# Side-chain swaps in a minibinder against a bacterial DUF1801 domain-containing protein

Target sequence: MVSVDEYLAGTSAPNREALERIRRVIKQSLPDAIEQMSYGIPGFKYQGKYLCGYAAFKNHLSFFPASNAIAELHDELAGYKLSKGTIQFTLDNQIPEPLLVKLLAVRRSEIESKK

Starting binder: MSKEYLLRRVRRTARRVLRVGREQGANPDTVKVLINELEQIRAYAENGELEKAREELEDFREDFLGDPDDQ

Here is the predicted structure of the unmutated complex.
Amino acid sequence: MVSVDEYLAGTSAPNREALERIRRVIKQSLPDAIEQMSYGIPGFKYQGKYLCGYAAFKNHLSFFPASNAIAELHDELAGYKLSKGTIQFTLDNQIPEPLLVKLLAVRRSEIESKK
Amino acid sequence: MSKEYLLRRVRRTARRVLRVGREQGANPDTVKVLINELEQIRAYAENGELEKAREELEDFREDFLGDPDDQ
Repeated sequence: MVSVDEYLAGTSAPNREALERIRRVIKQSLPDAIEQMSYGIPGFKYQGKYLCGYAAFKNHLSFFPASNAIAELHDELAGYKLSKGTIQFTLDNQIPEPLLVKLLAVRRSEIESKK
Repeated sequence: MSKEYLLRRVRRTARRVLRVGREQGANPDTVKVLINELEQIRAYAENGELEKAREELEDFREDFLGDPDDQ
């Protein structure tokens, strides 16, 4: 199984820098979150539950913050291509750190409230 | 390309995602994200948006399966 570090090392330098930024924001926001690889996608668990994932693809990058986070912050995400559980972005239109923090906070609160 | 053909391709792709996820011991919530993407593509096809469904399915297969190989 490829580690998160191995995944990122195999990613192109511009995409790697964008994903490393997201990785840093998550680590800073939730230091207790545990890094994982799942279905070839790097991401984090928090308190044993899925927190988020992130990845680079051929023509875009994606952040996977859980569907309730996207629904709650929908208006702030107007500049991105969205699905129920995915935010697509590009190097020229990355997700700013404050918005990443908000997305993480929604999912964190959801996890903490469910037990 | 027909609606029925697209719906079969979506179903086959979903089965491959589930099979590969089991084989890798993937996090169930990560697999759920991928399945939700495929359900949205299925909805485009059901609603008659066949070109959009086809394009989205090809992007999905490239993004998450690497090779648009039907099994």

All structures and outcomes here were computed, and none was measured in an experiment.

## Step 1. Val20Ala, Gln24Ser, Val31Ile and Phe64Trp

With these swaps, the binder came out behind the starting design in the prediction. Binder Val20 had rested against target Tyr39, which Gln24 and Val31 only grazed, while binder Phe64 met target Ile41, Phe57 and Phe64. The variant could not be placed reliably. Lost cover over Tyr39 or crowding by the larger tryptophan may have contributed.

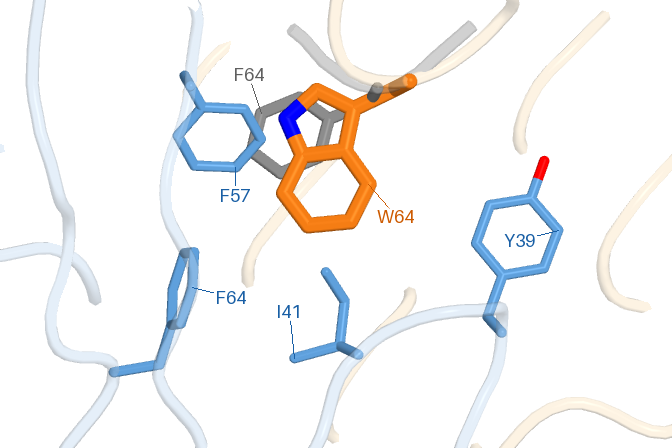
Phe64Trp near target Tyr39, Ile41, Phe57 and Phe64, with the old side chain gray, the new one orange and target residues blue. Here and below, any dashes link polar atoms that lie close in one sampled model; the text follows the consensus of the predictions, so the two can differ.

## Step 2. Val20Lys, Ala26Phe, Asn27Gly and Val33Ile

This combination was expected to reduce affinity, and its placement was uncertain. Binder Val20 and Ala26 had touched target Tyr39, Asn27 had hydrogen-bonded to target Gln36 and Ser38, and Val33 had met target Phe64. Charge and bulk beside Tyr39, or a more flexible loop, could have been responsible.

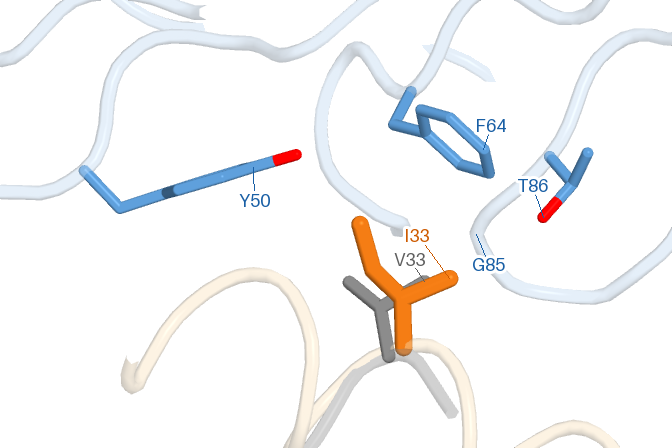
Val33Ile, overlaid on the earlier pose, near target Tyr50, Phe64, Gly85 and Thr86.

## Step 3. Asp29Ala

This single swap put the binder behind in the prediction. Binder Asp29, in helix 2, had lain against target Tyr50, and with alanine no dependable arrangement emerged. The aspartate's reach or negative charge apparently mattered, although the ring contact alone did not explain why.

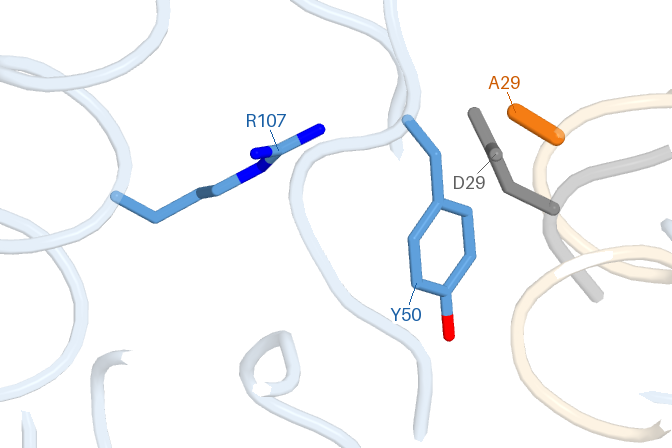
Asp29Ala beside target Tyr50 and Arg107.

## Step 4. Arg16Glu, Val20Ile, Asp29Ala and Glu62Gln

The variant came out behind in the prediction. Binder Arg16 had brushed target Tyr39, Val20 had rested on it, and Glu62 had formed a salt bridge with target Lys58. No reliable complex was obtained. Because Asp29Ala was unfavorable alone, the result said little about the other swaps.

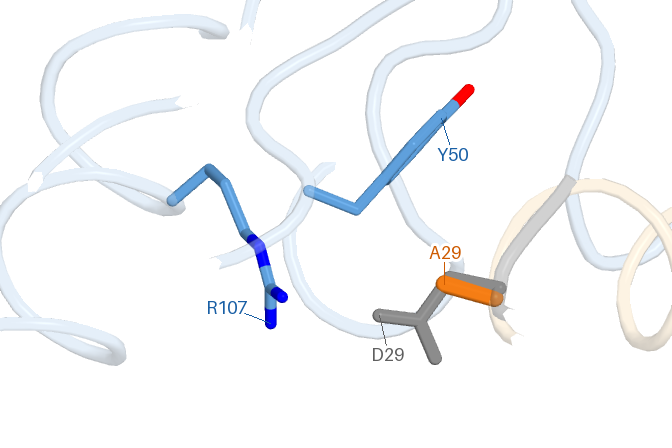
Asp29Ala, overlaid on the earlier pose, beside target Tyr50 and Arg107.

## Step 5. Glu37Gln and Glu62Lys

Reduced affinity was predicted for this pair, which left the binding geometry unresolved. Binder Glu37 had hydrogen-bonded to target Ser83 and Thr86, and a neutral amide would probably accept such bonds less strongly. Lysine at binder position 62 would also face the like charge of target Lys58.

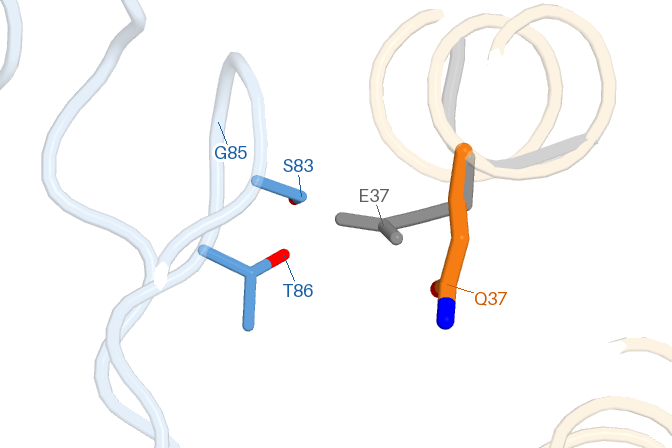
Glu37Gln, overlaid on the earlier pose, near target Ser83, Gly85 and Thr86.

## Step 6. Arg16Ala, Asp29Met, Phe64Asn and Leu65Glu

The prediction placed this variant behind the incumbent, still the starting design, and gave it no trustworthy position. Binder Arg16 and Leu65 had only skimmed target Tyr39. The likelier causes were the loss of Asp29 beside target Tyr50 and the exchange of binder Phe64 for a small polar residue at a hydrophobic patch.

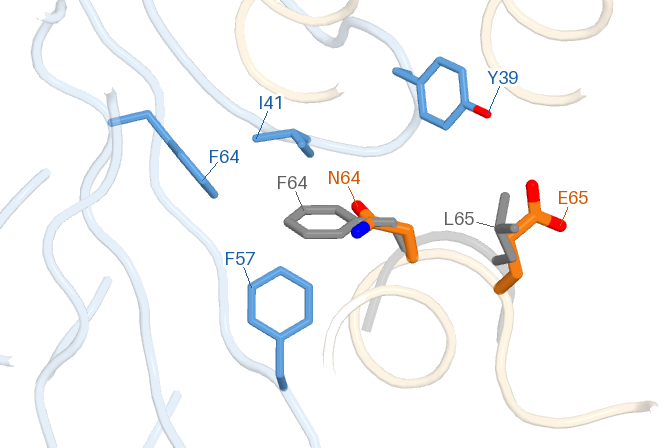
Phe64Asn and Leu65Glu, overlaid on the earlier pose, near target Tyr39, Ile41, Phe57 and Phe64.

## Step 7. Val33Ile, Gln40Glu, Asp59Glu and Asp69Tyr

These swaps were expected to enhance affinity, and the variant became the incumbent. Binder Ile33 kept the contact with target Phe64 and also reached Tyr50. Where Gln40 had been marginal, Glu40 settled against target Ser83 and Lys84 and hydrogen-bonded to the Lys84 backbone. Glu59, longer than the unengaged aspartate, formed a salt bridge with target Lys81 and a hydrogen bond to Gln88. Binder position 69 made no lasting contact before or after. Credit could not be assigned to any one swap.

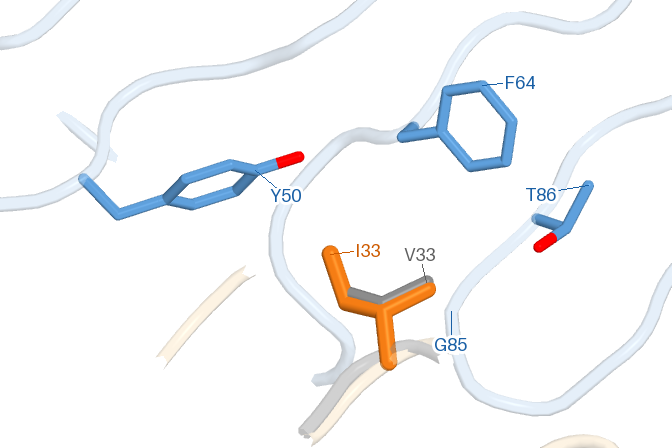
Val33Ile among target Tyr50, Phe64, Gly85 and Thr86.

## Step 8. Val17Ile, Asp29Arg, Glu40Gly and Asp63Leu

This design came out far behind the new incumbent in the prediction, without a credible binding mode. Binder Val17 had touched target Tyr39, and Asp63 had lain against target Phe57 while hydrogen-bonding to His60. Leucine could not make that bond, glycine removed the side chain beside target Lys84, and arginine reversed the charge at binder position 29. Any of these might have hurt.

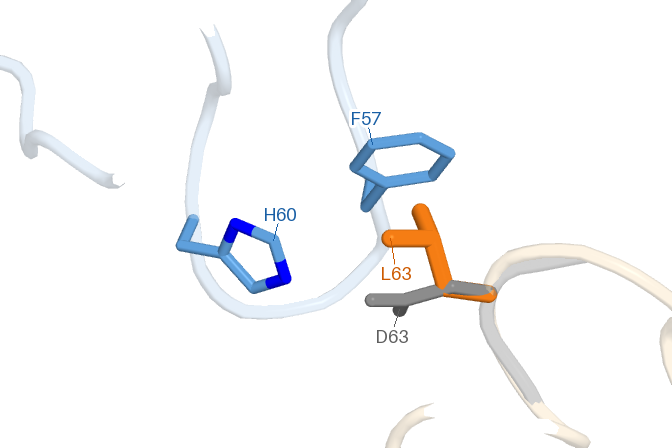
Asp63Leu, overlaid on the earlier pose, beside target Phe57 and His60.

## Step 9. Val17Trp and Glu40Gln

A large reduction in affinity was predicted, and the binder's placement became unreliable. Tryptophan may have been too bulky for the space binder Val17 occupied against target Tyr39. Position 40 meanwhile reverted to glutamine, which in the starting design had only grazed target Leu82 and Ser83.

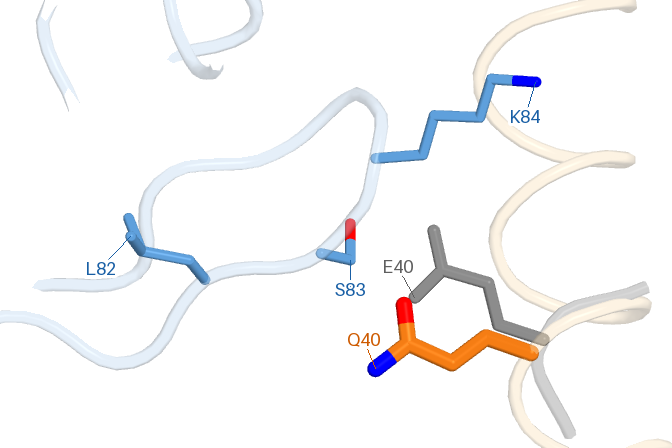
Glu40Gln near target Leu82, Ser83 and Lys84.

## Step 10. Ile33Phe

On its own, this swap was expected to reduce affinity sharply. Binder Ile33 had fitted against target Tyr50 and Phe64, whereas phenylalanine yielded no well-defined complex. Since valine and isoleucine had both been accommodated, the site probably suited a compact branched chain better than a broad, rigid ring.

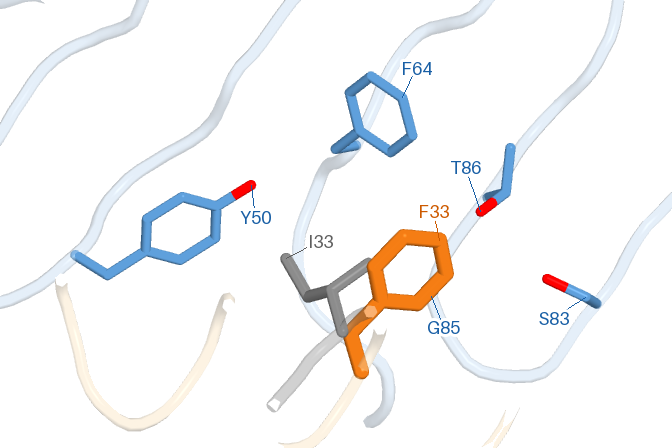
Ile33Phe among target Tyr50, Phe64, Ser83, Gly85 and Thr86.

## Step 11. Gln24Val, Glu62Tyr, Asp63Ala and Phe64Ile

The variant fell far behind in the prediction and could not be positioned with confidence. Binder Gln24 had been peripheral, but the other swaps rewrote a contacting stretch of helix 3. They removed the acids paired with target Lys58 and His60 and the ring against target Ile41, Phe57 and Phe64, plausibly a cumulative loss.

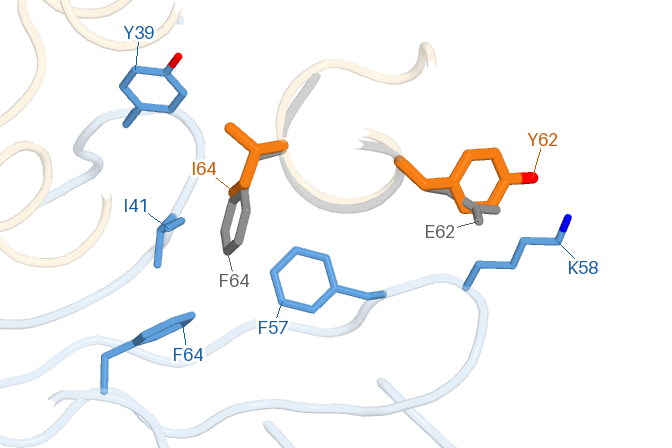
Phe64Ile and Glu62Tyr, overlaid on the earlier pose, near target Ile41, Phe57, Lys58 and Phe64.

## Step 12. Glu40Arg and Glu62Gln

Together these swaps were expected to reduce affinity greatly, and no convincing arrangement was found. Binder Glu40 had bonded to the backbone of target Lys84, and Glu62 had paired with target Lys58. Stripping acids from beside these lysines, while adding a positive charge, probably made the surfaces less complementary.

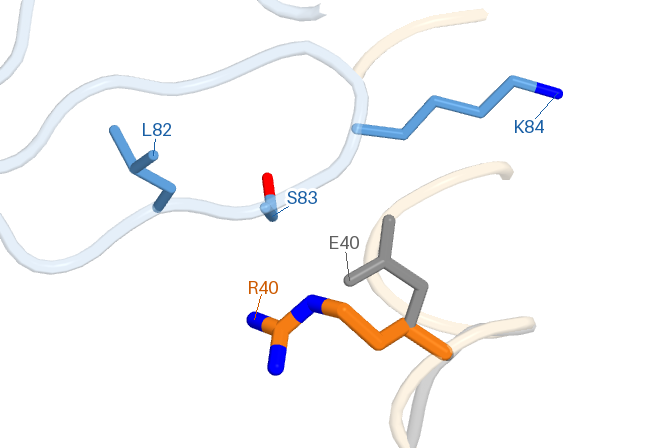
Glu40Arg, overlaid on the earlier pose, near target Leu82, Ser83 and Lys84.

## Step 13. Val20Ile and Thr30Phe

This pair came out ahead in the prediction and was carried forward. Binder Ile20 rested on target Tyr39 as valine had. Phe30 gave up threonine's hydrogen bond to target Ser38 but nestled against Tyr39, Ile41, Tyr50 and Phe64. Elsewhere, binder Asn27 gained close contact with target Tyr50, Ile33 with Gly85, and Glu37 with Ser83. Filling the largely aromatic hollow was a plausible explanation, although neither swap was tested alone.

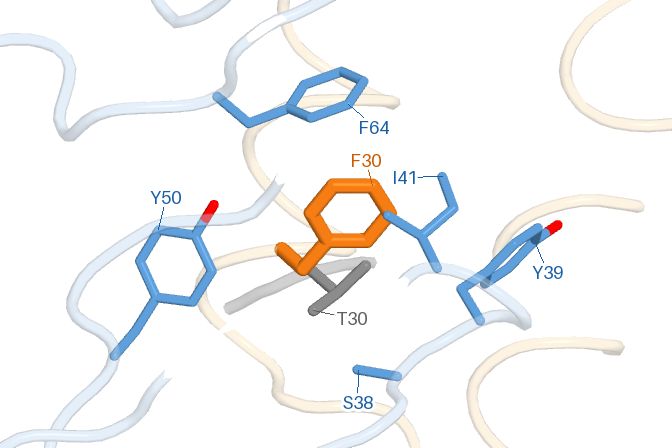
Thr30Phe among target Ser38, Tyr39, Ile41, Tyr50 and Phe64.

## Step 14. Glu59Asn

Predicted affinity was essentially unchanged, and the incumbent was kept. Binder Asn59 lost the salt bridge to target Lys81 and the hydrogen bond to Gln88, with no stable contact in their place. Those interactions therefore seemed dispensable here, perhaps because binder Glu56 could also pair with Lys81.

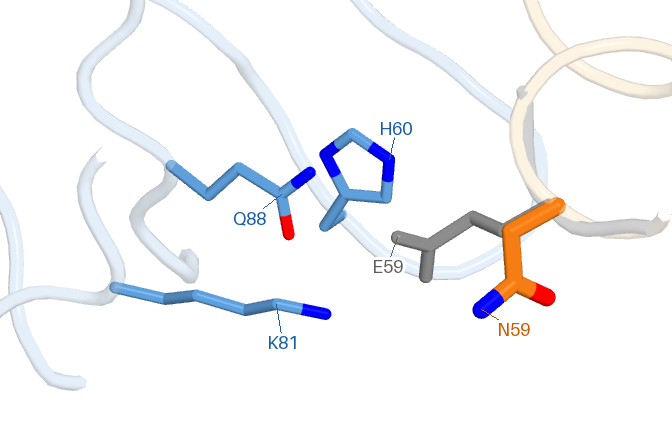
Glu59Asn near target His60, Lys81 and Gln88.

## Step 15. Arg16Tyr, Glu37Thr, Glu40Ile and Asp63Asn

The prediction left this variant far behind, with its orientation in doubt. Binder Arg16 had only brushed target Tyr39. However, Glu37 and Glu40 had lain along target Ser83, with Glu40 bonding to the Lys84 backbone, and Asp63 had engaged target Phe57 and His60. Losing these acids together may have undermined the polar rim.

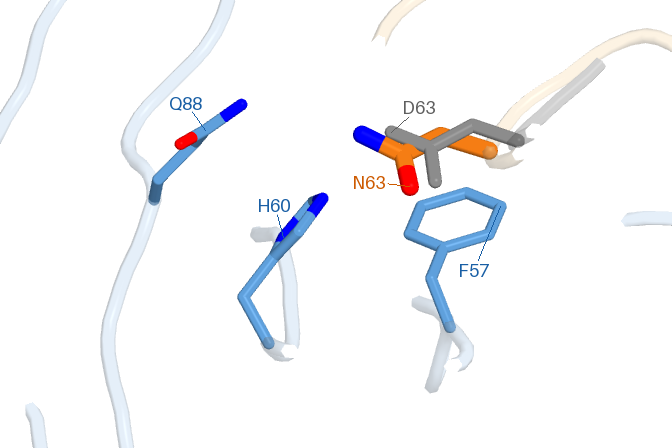
Asp63Asn, overlaid on the earlier pose, near target Phe57, His60 and Gln88.

## Step 16. Asn27Asp

This swap was expected to enhance affinity substantially, and it was retained. In the loop before helix 2, binder Asp27 kept asparagine's backbone hydrogen bond to target Ser38 and its contact with Tyr50. It added a salt bridge to target Lys45 and restored the starting design's hydrogen bond to Gln36. Because the side chains are nearly identical in shape, the gain most likely came from well-placed negative charge.

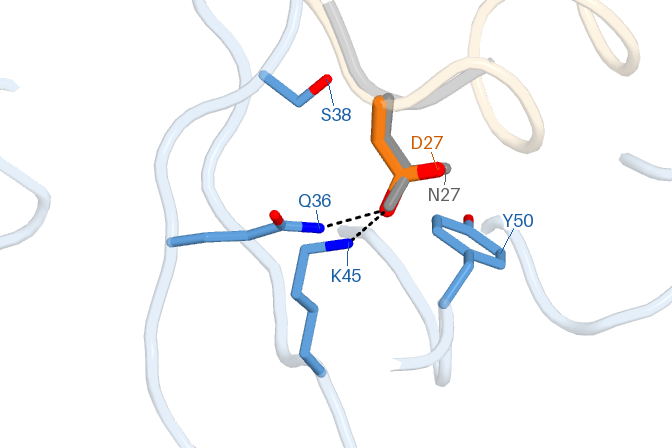
Asn27Asp among target Gln36, Ser38, Lys45 and Tyr50.

## Step 17. Glu56Trp

The variant came out about level in the prediction, so glutamate stayed. Binder Trp56 traded a salt bridge with target Lys81 for contact with Ser83. The changes may have offset each other, or neither contact may have mattered much.

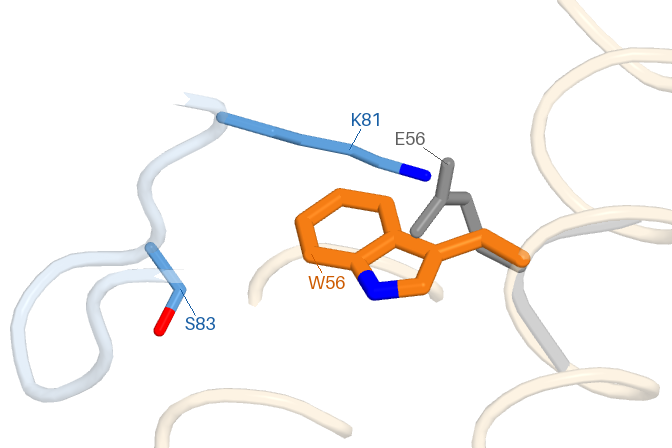
Glu56Trp near target Lys81 and Ser83.

## The resulting design

The best design arose in step 16 and carried Val20Ile, Asn27Asp, Thr30Phe, Val33Ile, Gln40Glu, Asp59Glu and Asp69Tyr. It came out far ahead of the start in the prediction, with a confidently modelled interface.

Final binder: MSKEYLLRRVRRTARRVLRIGREQGADPDFVKILINELEEIRAYAENGELEKAREELEEFREDFLGDPYDQ

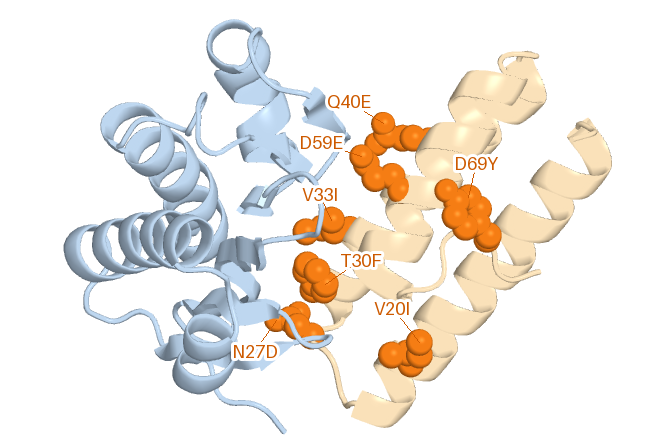
The whole final complex, with the target pale blue, the binder pale orange and side chains that differ from the start as orange spheres.

## What the predictions favored

The predictions favored a hydrophobic center ringed by acids. Binder Phe30, Ile33 and Phe64 covered the patch formed by target Tyr39, Ile41, Tyr50, Phe57 and Phe64, while binder Val17, Ile20, Ala26 and Leu34 surrounded Tyr39. The preferred arrangement had aromatic rings at binder positions 30 and 64 and a compact branched chain at 33.

At the rim, the clearest preference was for binder Asp27 beside target Lys45. Binder Asp29, which lay against target Tyr50 and paired with Arg107 in the final model, also appeared worth keeping. Support came only from combined swaps for binder Glu37 and Glu40 along target Ser83 to Thr86, Glu62 at target Lys58, and Asp63 at target His60. Binder positions 56 and 59, facing target Lys81, each tolerated a neutral replacement.

The changes most clearly disfavored were phenylalanine at binder position 33 and alanine at 29. Less certainly, the predictions argued against great bulk at 17, replacing binder Phe64, and stripping acids or adding positive charge opposite the target's basic residues.